Client: This site on alpha-1-acid glycoprotein mixes greasy and aromatic side chains with acidic ones, so a binder has to cover nonpolar surface without stranding charges away from water. I have a nanobody to start from.

The target sequence is: MALPWALAVLSLLPLLDAQDLECANTKPVPITNATLERLSGKWFYIASVFRHPKYYQSAKEIQAAFFYLTPNIMENVILLREYTTMDDQCIYNSSYLGVQRENGTLSKYEGGTQHFAYLLFTKDPKTYMFSFYPEDELNRGLVFYADKQEVTQEQLREFYEALKCMGLQGMEILYTDGKKDLCGPLEKQHEEERKKENKSSQVDT

The starting binder is: QLQLVESGGGLVQAGGSMRLSCAASRNIEYALLGWHRQAPGKQRELVAKIIGDKTTYADSVKGRFTISRDNTKNTVYLQMNSLKVEDTAVYYCAAWVGSSILYYWGQGTQVTVSS

Predicted structure:
């Protein structure tokens, strides 16, 4: 007979292995000291997809955004300084993110509730992603970050593959536009203020 | 955590004035702040918002309402003048502080304009 039962069993194996390998970058991994060191510095909000209309409408208002991450490895927190352009104005915020190393999550306490995002790495150390509510089909979202506003198509490919793996393909992708940034002057002002504080601290001691 | 608490609502005659206050539990200098309202049987709508020095108003309140803030008190205000019966609603304070997609809302204060 032309098709033995052994051939039918083999046809099932590739589906399981191929899908798991293809979507490995959408699964969280533990956060290490090296992970936190990799996150240190300036990052840009590049693109996002959110399934729920309330998150989509909020994200659509973001014209441009960048931020600084300053990990405190001993305390398992990250200082977050955010510069967001919205309605042709600069919004600034400073806060702390909690680090749940074993879960691969970052968290923020707001409005009486802890909010969690899975930290997802790409093969490119110049990009990473946050996955929001991945177990909630109605509320899930994905945000793509890079160390520069301009990104390559190769860098975006990992974002597109993650969208596919999360069932977000075909949703509208919201891109920011670095040419709309209005936070550069405030960033410069804050840099000068930090320089003055450092000089004053050195003199006083 | 950011908390927003509205005050200053109540009953006022048409043509009168009222000032709403919203106290924030932390610094709001670089936040997007706003007032929204919801009349019975209607959807919540933006009334006014402020970012930095830029203010924006709904057409229905332009020229009558003024949003302002006092960063030293972490407070945003809505001055409402020439009130109309149509201004009757629950007024909500709202803030967006640049953290992702989260908006913060107060519990609301009732404004009732009688003829």
């Amino acid at each position: 007979m032309a098709l033995p039962w052994a051939l039918a069993v083999l046809s099932l194996l590739p589906l399981l292995d191929a899908q798991d390998l293809e979507c490995a970058n959408t699964k969280p991994v533990p956060i290490t000291n090296a992970t936190l060191e990799r996150l240190s510095g300036k990052w840009f909000y590049i693109a996002s997809v959110f399934r729920h209309p309330k998150y989509y409408q909020s994200a659509k208002e973001i014209q441009a955004a960048f931020f600084y991450l300053t990990p405190n490895i001993m305390e398992n927190v990250i200082l977050l300084r955010e510069y967001t352009t919205m309605d042709d104005q600069c919004i600034y915020n400073s806060s702390y993110l909690g680090v749940q190393r074993e879960n691969g999550t970052l968290s923020k306490y707001e409005g009486g509730t802890q909010h969690f995002a899975y930290l997802l790495f790409t093969k490119d150390p110049k990009t990473y992603m946050f996955s929001f509510y991945p177990e909630d089909e109605l509320n899930r979202g994905l945000v793509f970050y890079a160390d520069k506003q301009e990104v390559t198509q190769e860098q975006l490919r990992e974002f597109y593959e993650a969208l596919k793996c999360m069932g977000l393909q075909g949703m509208e992708i919201l891109y920011t536009d670095g040419k709309k940034d209005l936070c550069g002057p405030l960033e410069k002002q804050h840099e000068e203020e930090r320089k003055k504080e450092n000089k004053s601290s050195q003199v006083d001691t | 955590q950011l908390q927003l608490v509205e005050s200053g609502g109540g009953l006022v005659q048409a043509g009168g004035s009222m000032r709403l206050s919203c106290a924030a539990s932390r610094n709001i200098e670089y936040a997007l702040l706003g007032w929204h309202r919801q009349a019975p049987g209607k959807q919540r709508e933006l009334v006014a918002k402020i970012i930095g020095d830029k203010t924006t108003y709904a057409d229905s309140v332009k020229g009558r309402f003024t949003i302002s803030r006092d960063n030293t008190k972490n407070t945003v205000y809505l001055q409402m003048n020439s009130l109309k019966v149509e201004d009757t609603a629950v007024y909500y304070c709202a803030a967006w502080v640049g953290s992702s997609i989260l908006y913060y809302w107060g519990q609301g204060t009732q404004v009732t304009v009688s003829s």

Consultant: Every structure and binding change we discuss is a computed prediction, not a measurement. Numbering runs sequentially along each chain, with no antibody scheme.

In the starting model, the binder's CDR1 lies against the target strand around Tyr92, and its CDR2 meets target Asp87, Gln89 and Ile91. Its CDR3 reaches from the target strand bearing Glu82 to the helix bearing Tyr55. Each variant is compared with the parent, meaning the best design so far.

Client: Binder Ile51 rests on target Gln89 and Ile91, while binder Ser100 grazes target Glu82. Does p.Ile51Leu with p.Ser100Thr improve or worsen binding?

Consultant: It worsens predicted binding, so the parent stays. No reliable pose emerges to explain why. Both edits look conservative, but they move or add a branch near the backbone, which may matter in a close fit.

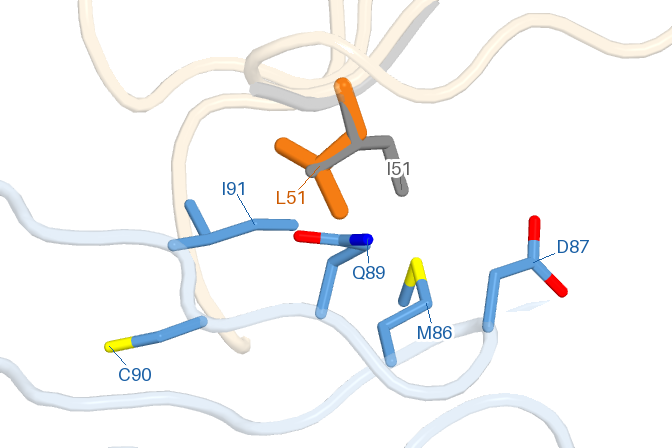
The p.Ile51Leu edit is overlaid on the parent's pose near target Met86, Gln89 and Ile91, with the old side chain gray, the new one orange and target residues blue. Throughout, dashed lines are the polar contacts of just the one model drawn; only those that persist from model to model count as bonds in the text.

Client: Binder Lys54, in CDR2, only brushes target Asp87, Asp88 and Gln89. Is p.Lys54Tyr a gain, a loss or neutral?

Consultant: A predicted loss. The tyrosine's placement is uncertain, but lysine's positive charge may suit this acidic patch even with little direct contact.

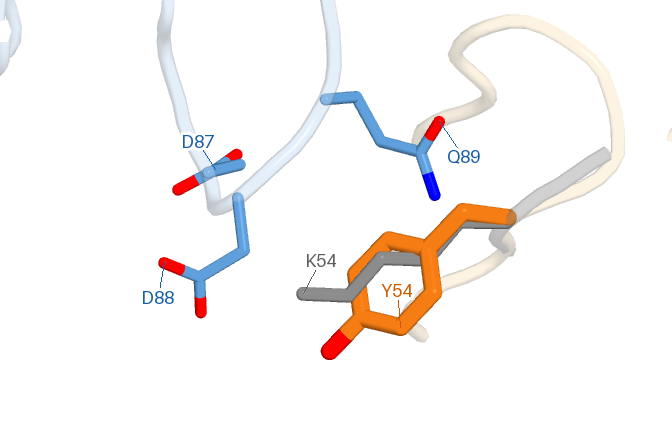
The p.Lys54Tyr edit is overlaid on the parent's pose beside target Asp87, Asp88 and Gln89.

Client: Binder Tyr30 lies against target Ile91, Tyr92 and Leu186, and pairs its backbone with that of Tyr92. Binder Val97 touches target Asn93. Should I prioritize p.Tyr30Met with p.Val97Phe?

Consultant: No, predicted binding falls. The new contacts are unresolved. Losing the flat ring at binder position 30 or adding bulk at 97 could each be responsible.

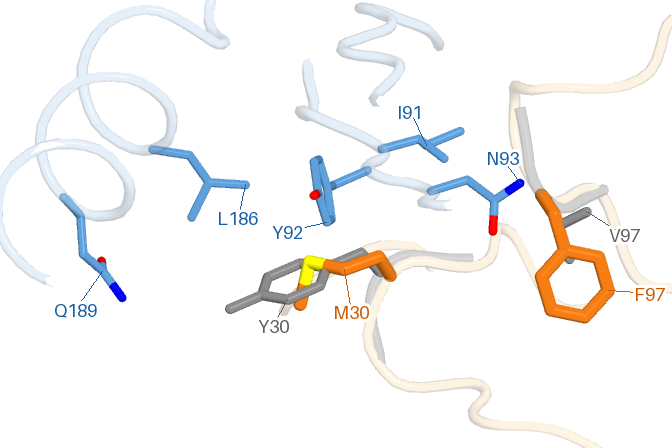
The p.Tyr30Met and p.Val97Phe edits are overlaid on the parent's pose near target Ile91, Tyr92, Asn93 and Leu186.

Client: Binder Leu32 touches target Met86, and binder Trp96 covers target Thr84, Met86 and Ile91. Briefly, how does p.Leu32Val with p.Trp96Phe change binding?

Consultant: It boosts predicted binding, and this variant becomes the parent. Binder Val32 reaches target Met86 and Ile91, while binder Phe96 sits against target Ser58 and Met86. The smaller side chains remain hydrophobic and may fit together better around the methionine, though neither edit can take the credit alone.

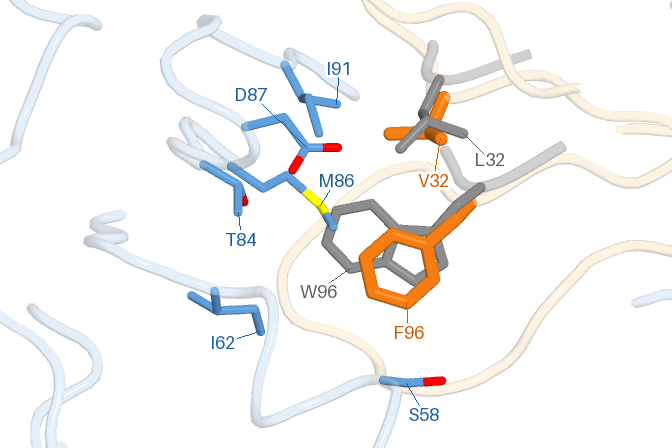
The p.Trp96Phe and p.Leu32Val edits appear with target Ser58, Thr84, Met86 and Ile91.

Client: Binder Ser99 now touches target Tyr45. Its backbone hydrogen-bonds to target Glu82 and Thr84, and its hydroxyl to Glu82. With p.Ser99Leu, would binding get stronger?

Consultant: No, it is expected to weaken. Leucine adds packing against target Ala65, Phe67, Glu82 and Thr84, but of those hydrogen bonds keeps only the backbone one to Glu82. Binder Ser100 gains a hydrogen bond to target Glu110, while binder Ile101 loses touch with target Ala59. The extra packing apparently fails to repay what it disturbs.

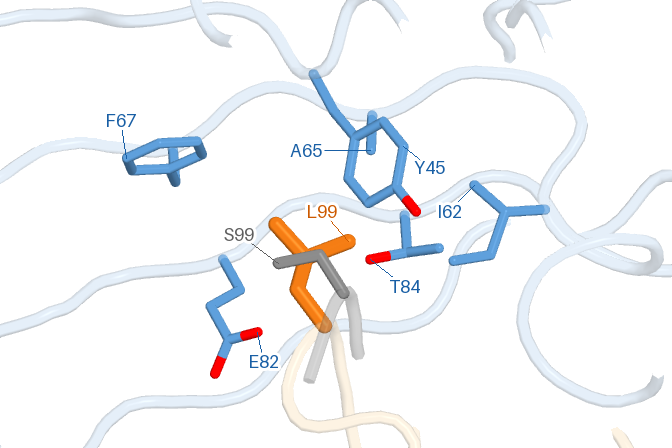
The p.Ser99Leu edit appears among target Tyr45, Ala65, Phe67, Glu82 and Thr84.

Client: Binder Ser99 bonds to target Glu82, and binder Ile101 nestles against target Phe50, Tyr55 and Ala59. Does p.Ser99Asp with p.Ile101Tyr help or hurt?

Consultant: It hurts predicted binding badly, leaving no dependable pose. Aspartate may be repelled by target Glu82, and tyrosine may be too large for the space that isoleucine fills.

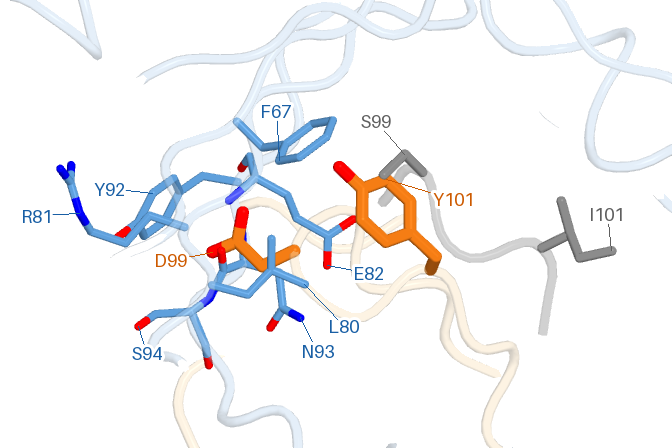
The p.Ser99Asp and p.Ile101Tyr edits are overlaid on the parent's pose, with target Phe67, Leu80, Glu82 and Tyr92 drawn.

Client: Binder Gly98 makes only glancing contact with target Ile62, Glu82, Thr84 and Ile91. How would you label p.Gly98His?

Consultant: A large predicted loss. The histidine's contacts are uncertain. Light contact need not mean spare room, and glycine may let CDR3 bend or approach the target in a way that a ring prevents.

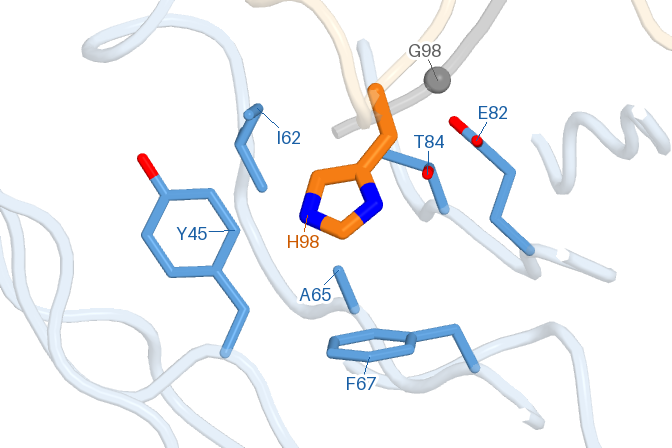
The p.Gly98His edit appears with target Tyr45, Ile62, Glu82 and Thr84.

Client: Binder Phe96 leans on target Ser58 and Met86. Does p.Phe96Gly deserve priority?

Consultant: No, computed binding drops. There is no trustworthy pose, but removing the ring probably uncovers the methionine and loosens the loop. Phenylalanine can stand in for tryptophan here, yet some hydrophobic bulk seems necessary.

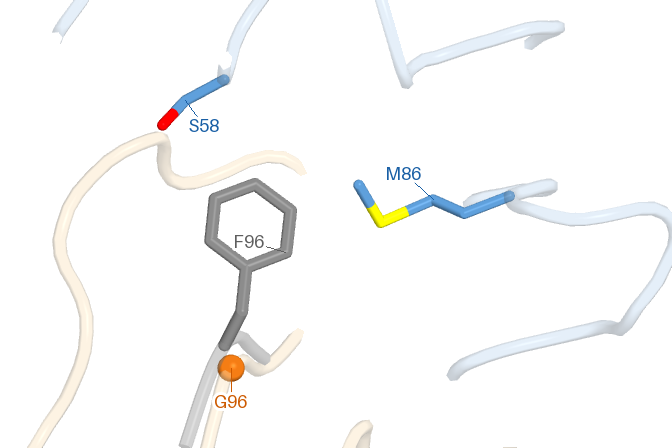
The p.Phe96Gly edit appears beside target Ser58 and Met86.

Client: Back at binder Gly98, which skims target Glu82 and its neighbours, what does p.Gly98Arg do to binding?

Consultant: It sharply erodes predicted binding. Arginine could in principle pair with glutamate, but no settled pose supports that. As with histidine, I suspect crowding or lost backbone freedom.

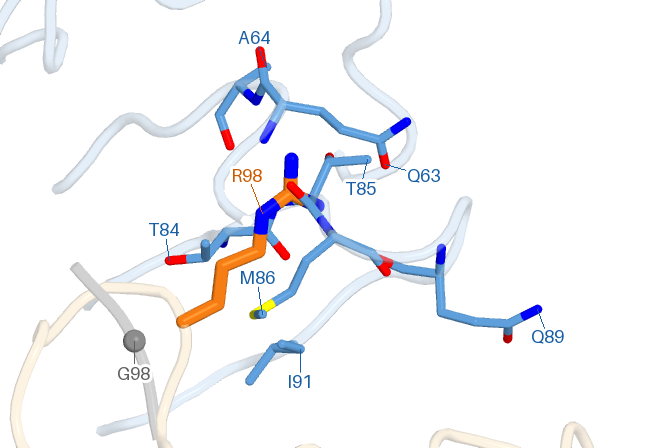
The p.Gly98Arg edit is overlaid on the parent's pose near target Gln63, Thr84, Met86 and Ile91.

Client: Binder Tyr30 covers target Ile91, Tyr92 and Leu186, and binder Ile101 meets target Phe50, Tyr55 and Ala59. Would p.Tyr30Val with p.Ile101Met strengthen binding?

Consultant: No, it is predicted to weaken greatly, and the geometry is unclear. Valine may cover too little of the strand, while flexible methionine may cost more to hold in place. Their effects cannot be separated.

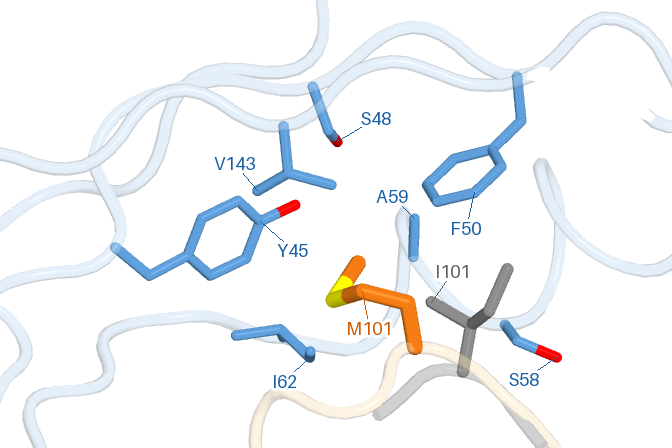
The p.Ile101Met edit appears with target Tyr45, Phe50, Ser58, Ala59 and Ile62.

Client: Binder Lys49 forms a salt bridge with target Asp87, and binder Ser99 bonds to target Glu82 and Thr84. Does p.Lys49Arg with p.Ser99Met improve or worsen binding?

Consultant: Neither; the prediction looks neutral, and the parent stays. Binder Arg49 bridges to target Glu61 as well as Asp87. Binder Met99 contacts target Tyr45, Ala65, Phe67 and Glu82, retaining only the backbone hydrogen bond to Glu82. The added charge pairing might offset a cost at position 99, or both edits might matter little.

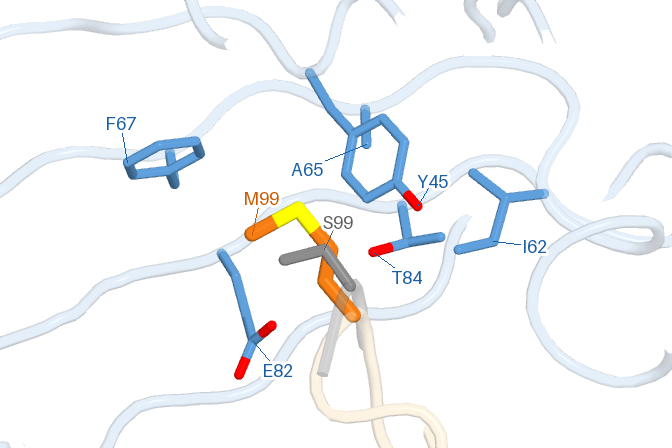
The p.Ser99Met edit appears among target Tyr45, Ala65, Phe67 and Glu82.

Client: In this parent, binder Ile51 fits against target Met86, Asp87, Gln89 and Ile91. Is p.Ile51Phe a gain, a loss or neutral?

Consultant: A large computed loss, with no credible pose. Since the leucine-containing variant also falls behind, I infer that this spot prefers isoleucine's shape and that hydrophobicity alone is insufficient.

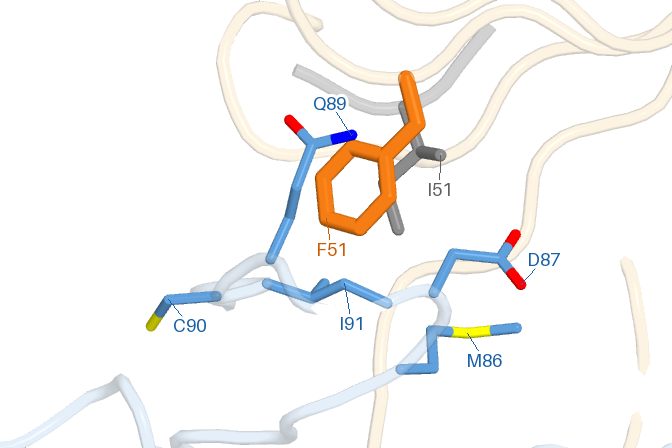
The p.Ile51Phe edit appears with target Met86, Asp87, Gln89 and Ile91.

Client: Binder Ala31 hardly reaches target Ile91, while binder Ile101 sits against target Phe50, Tyr55 and Ala59. Should I prioritize p.Ala31Asp with p.Ile101Trp?

Consultant: No, predicted binding falls steeply. Without reliable contacts, I can only suggest that a charge beside nonpolar target Ile91, an oversized ring at binder position 101, or both are costly.

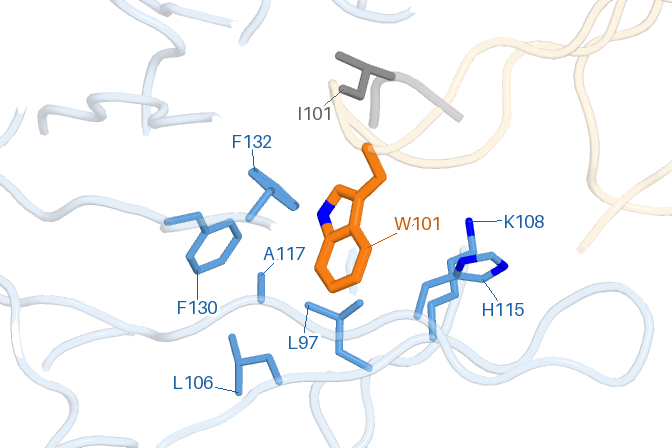
The p.Ile101Trp edit appears with target Leu97, Lys108, His115 and Phe132.

Client: With binder Ile101 on that same patch of target Phe50, Tyr55 and Ala59, how does p.Ile101Leu alone change binding?

Consultant: It greatly boosts predicted binding and gives us a new parent. Binder Leu101 keeps those contacts and adds packing and a backbone hydrogen bond with target Ser58. Binder Ser100 gains a hydrogen bond to target Glu110, and binder Leu102 meets target Lys54. Meanwhile, binder Val32 and Ser99 lose their packing against target Met86 and Tyr45, respectively.

The side chain's size is unchanged, so moving its branch away from the backbone probably lets it settle better against the helix.

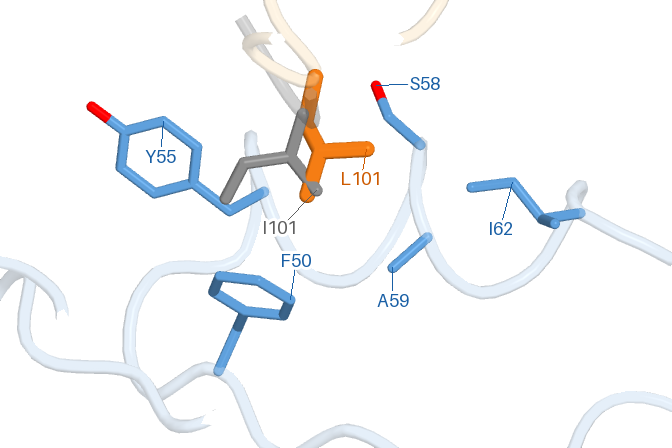
The p.Ile101Leu edit appears with target Phe50, Tyr55, Ser58 and Ala59.

Client: Binder Leu102 touches target Lys54 and Tyr55, and binder Tyr103 just grazes target Ser58. Would p.Leu102Asp with p.Tyr103Trp make binding stronger?

Consultant: No, predicted binding stays about the same, so neither edit is kept. Binder Asp102 forms a salt bridge with target Lys54 but leaves Tyr55, and binder Trp103 only brushes target Gly111. The charge pair may simply replace the lost hydrophobic contact.

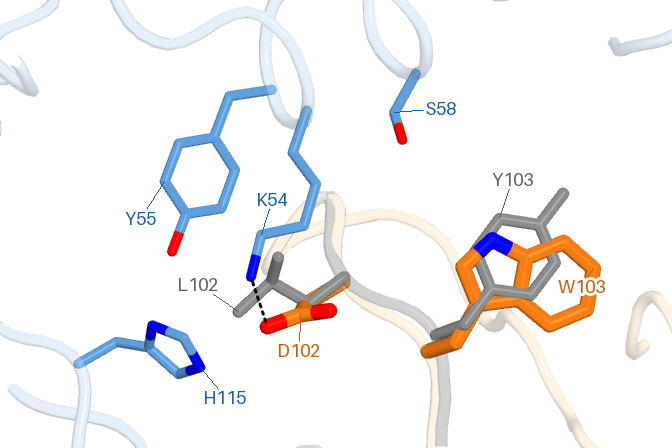
The p.Leu102Asp and p.Tyr103Trp edits appear with target Lys54, Tyr55, Ser58 and His115.

Client: Binder Ser99 now hydrogen-bonds to target Glu82 and Lys108, and binder Ser100 to target Glu110. Is binding better or worse with p.Ser99Glu and p.Ser100Tyr?

Consultant: Far worse in the prediction, with no well-defined pose. As with aspartate, an acid at binder position 99 may repel target Glu82, although the bulky tyrosine could also disrupt this polar network.

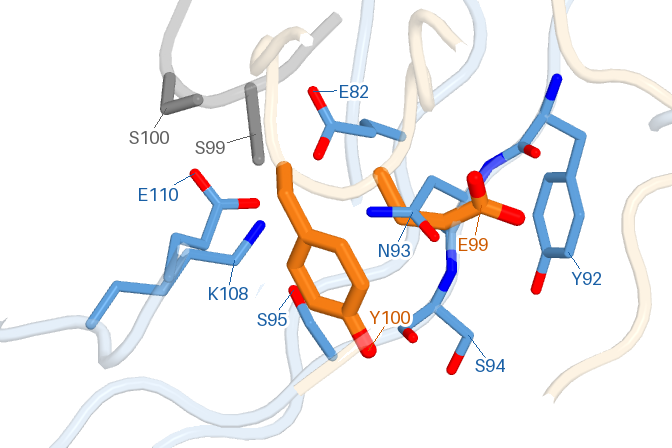
The p.Ser99Glu and p.Ser100Tyr edits are overlaid on the parent's pose near target Glu82, Asn93, Lys108 and Glu110.

Client: Binder Val97 rests on target Asn93, and binder Ser99 has those bonds to target Glu82 and Lys108. How would you label p.Val97Thr with p.Ser99Ala?

Consultant: A large predicted gain, and both edits carry forward. The pose shifts. Binder Thr97 still touches target Asn93, while binder Ala99 meets target Tyr45 and bonds through its backbone to Glu82 and Thr84. Binder Ser100 trades target Glu110 for backbone and side-chain bonds to Glu82, and binder Arg26 gains a hydrogen bond to the backbone of target Ser94. Binder Leu101 loses its bond to target Ser58, and binder Leu102 leaves target Lys54.

Alanine may let the loop seat closely while its neighbour satisfies the glutamate, and threonine may suit the polar asparagine. Neither edit is isolated, so the credit belongs to the pair.

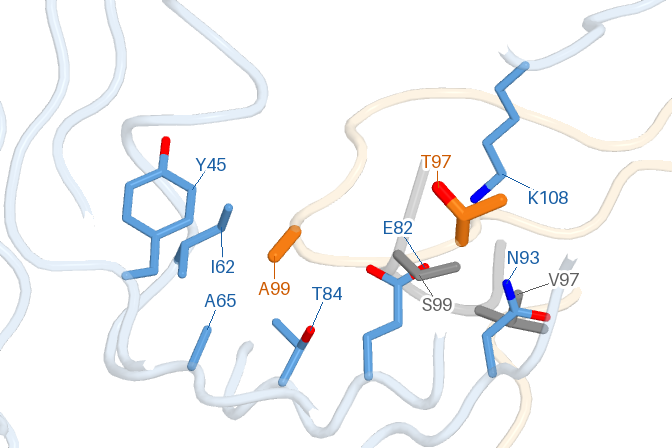
The p.Ser99Ala and p.Val97Thr edits appear with the old binder overlaid on the new pose, near target Tyr45, Glu82, Thr84 and Asn93.

Client: Which design comes out best overall?

Consultant: The one carrying p.Leu32Val, p.Trp96Phe, p.Val97Thr, p.Ser99Ala and p.Ile101Leu. It is predicted to bind far better than the start, and its interface is modelled with confidence.

Its sequence is: QLQLVESGGGLVQAGGSMRLSCAASRNIEYAVLGWHRQAPGKQRELVAKIIGDKTTYADSVKGRFTISRDNTKNTVYLQMNSLKVEDTAVYYCAAFTGASLLYYWGQGTQVTVSS

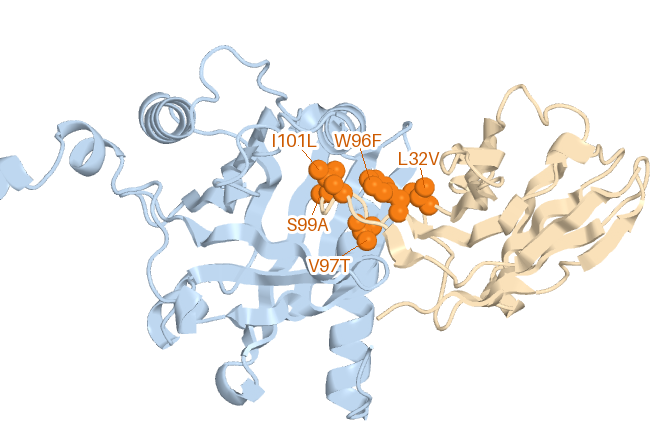
The whole final complex shows the target in pale blue and the binder in pale orange, with side chains that differ from the start as orange spheres.

Client: So what does this target want from a binder?

Consultant: The predictions favor closely fitted hydrophobic side chains. Binder Leu101, against target Phe50, Tyr55, Ser58 and Ala59, has the clearest support from a single edit. Binder Tyr30, Val32, Ile51 and Phe96 cover the surface around target Met86 and Ile91.

Near target Glu82, they favor small, uncharged binder residues: Gly98, Ala99 and Ser100, with the latter two supplying hydrogen bonds. Around these, the best model pairs binder Lys49 with target Asp87, gathers binder Arg26, Thr97 and Tyr104 at target Asn93, and lays binder Leu102 against target Lys108, Glu110 and His115.

On the binder, the predictions disfavor bulk at 98, phenylalanine at 51, leucine at 99, tyrosine in place of Lys54, and stripping the ring from 96. Acids at 99, large aromatics at 101 and replacing Tyr30 also look unfavorable, though that evidence comes only from paired edits.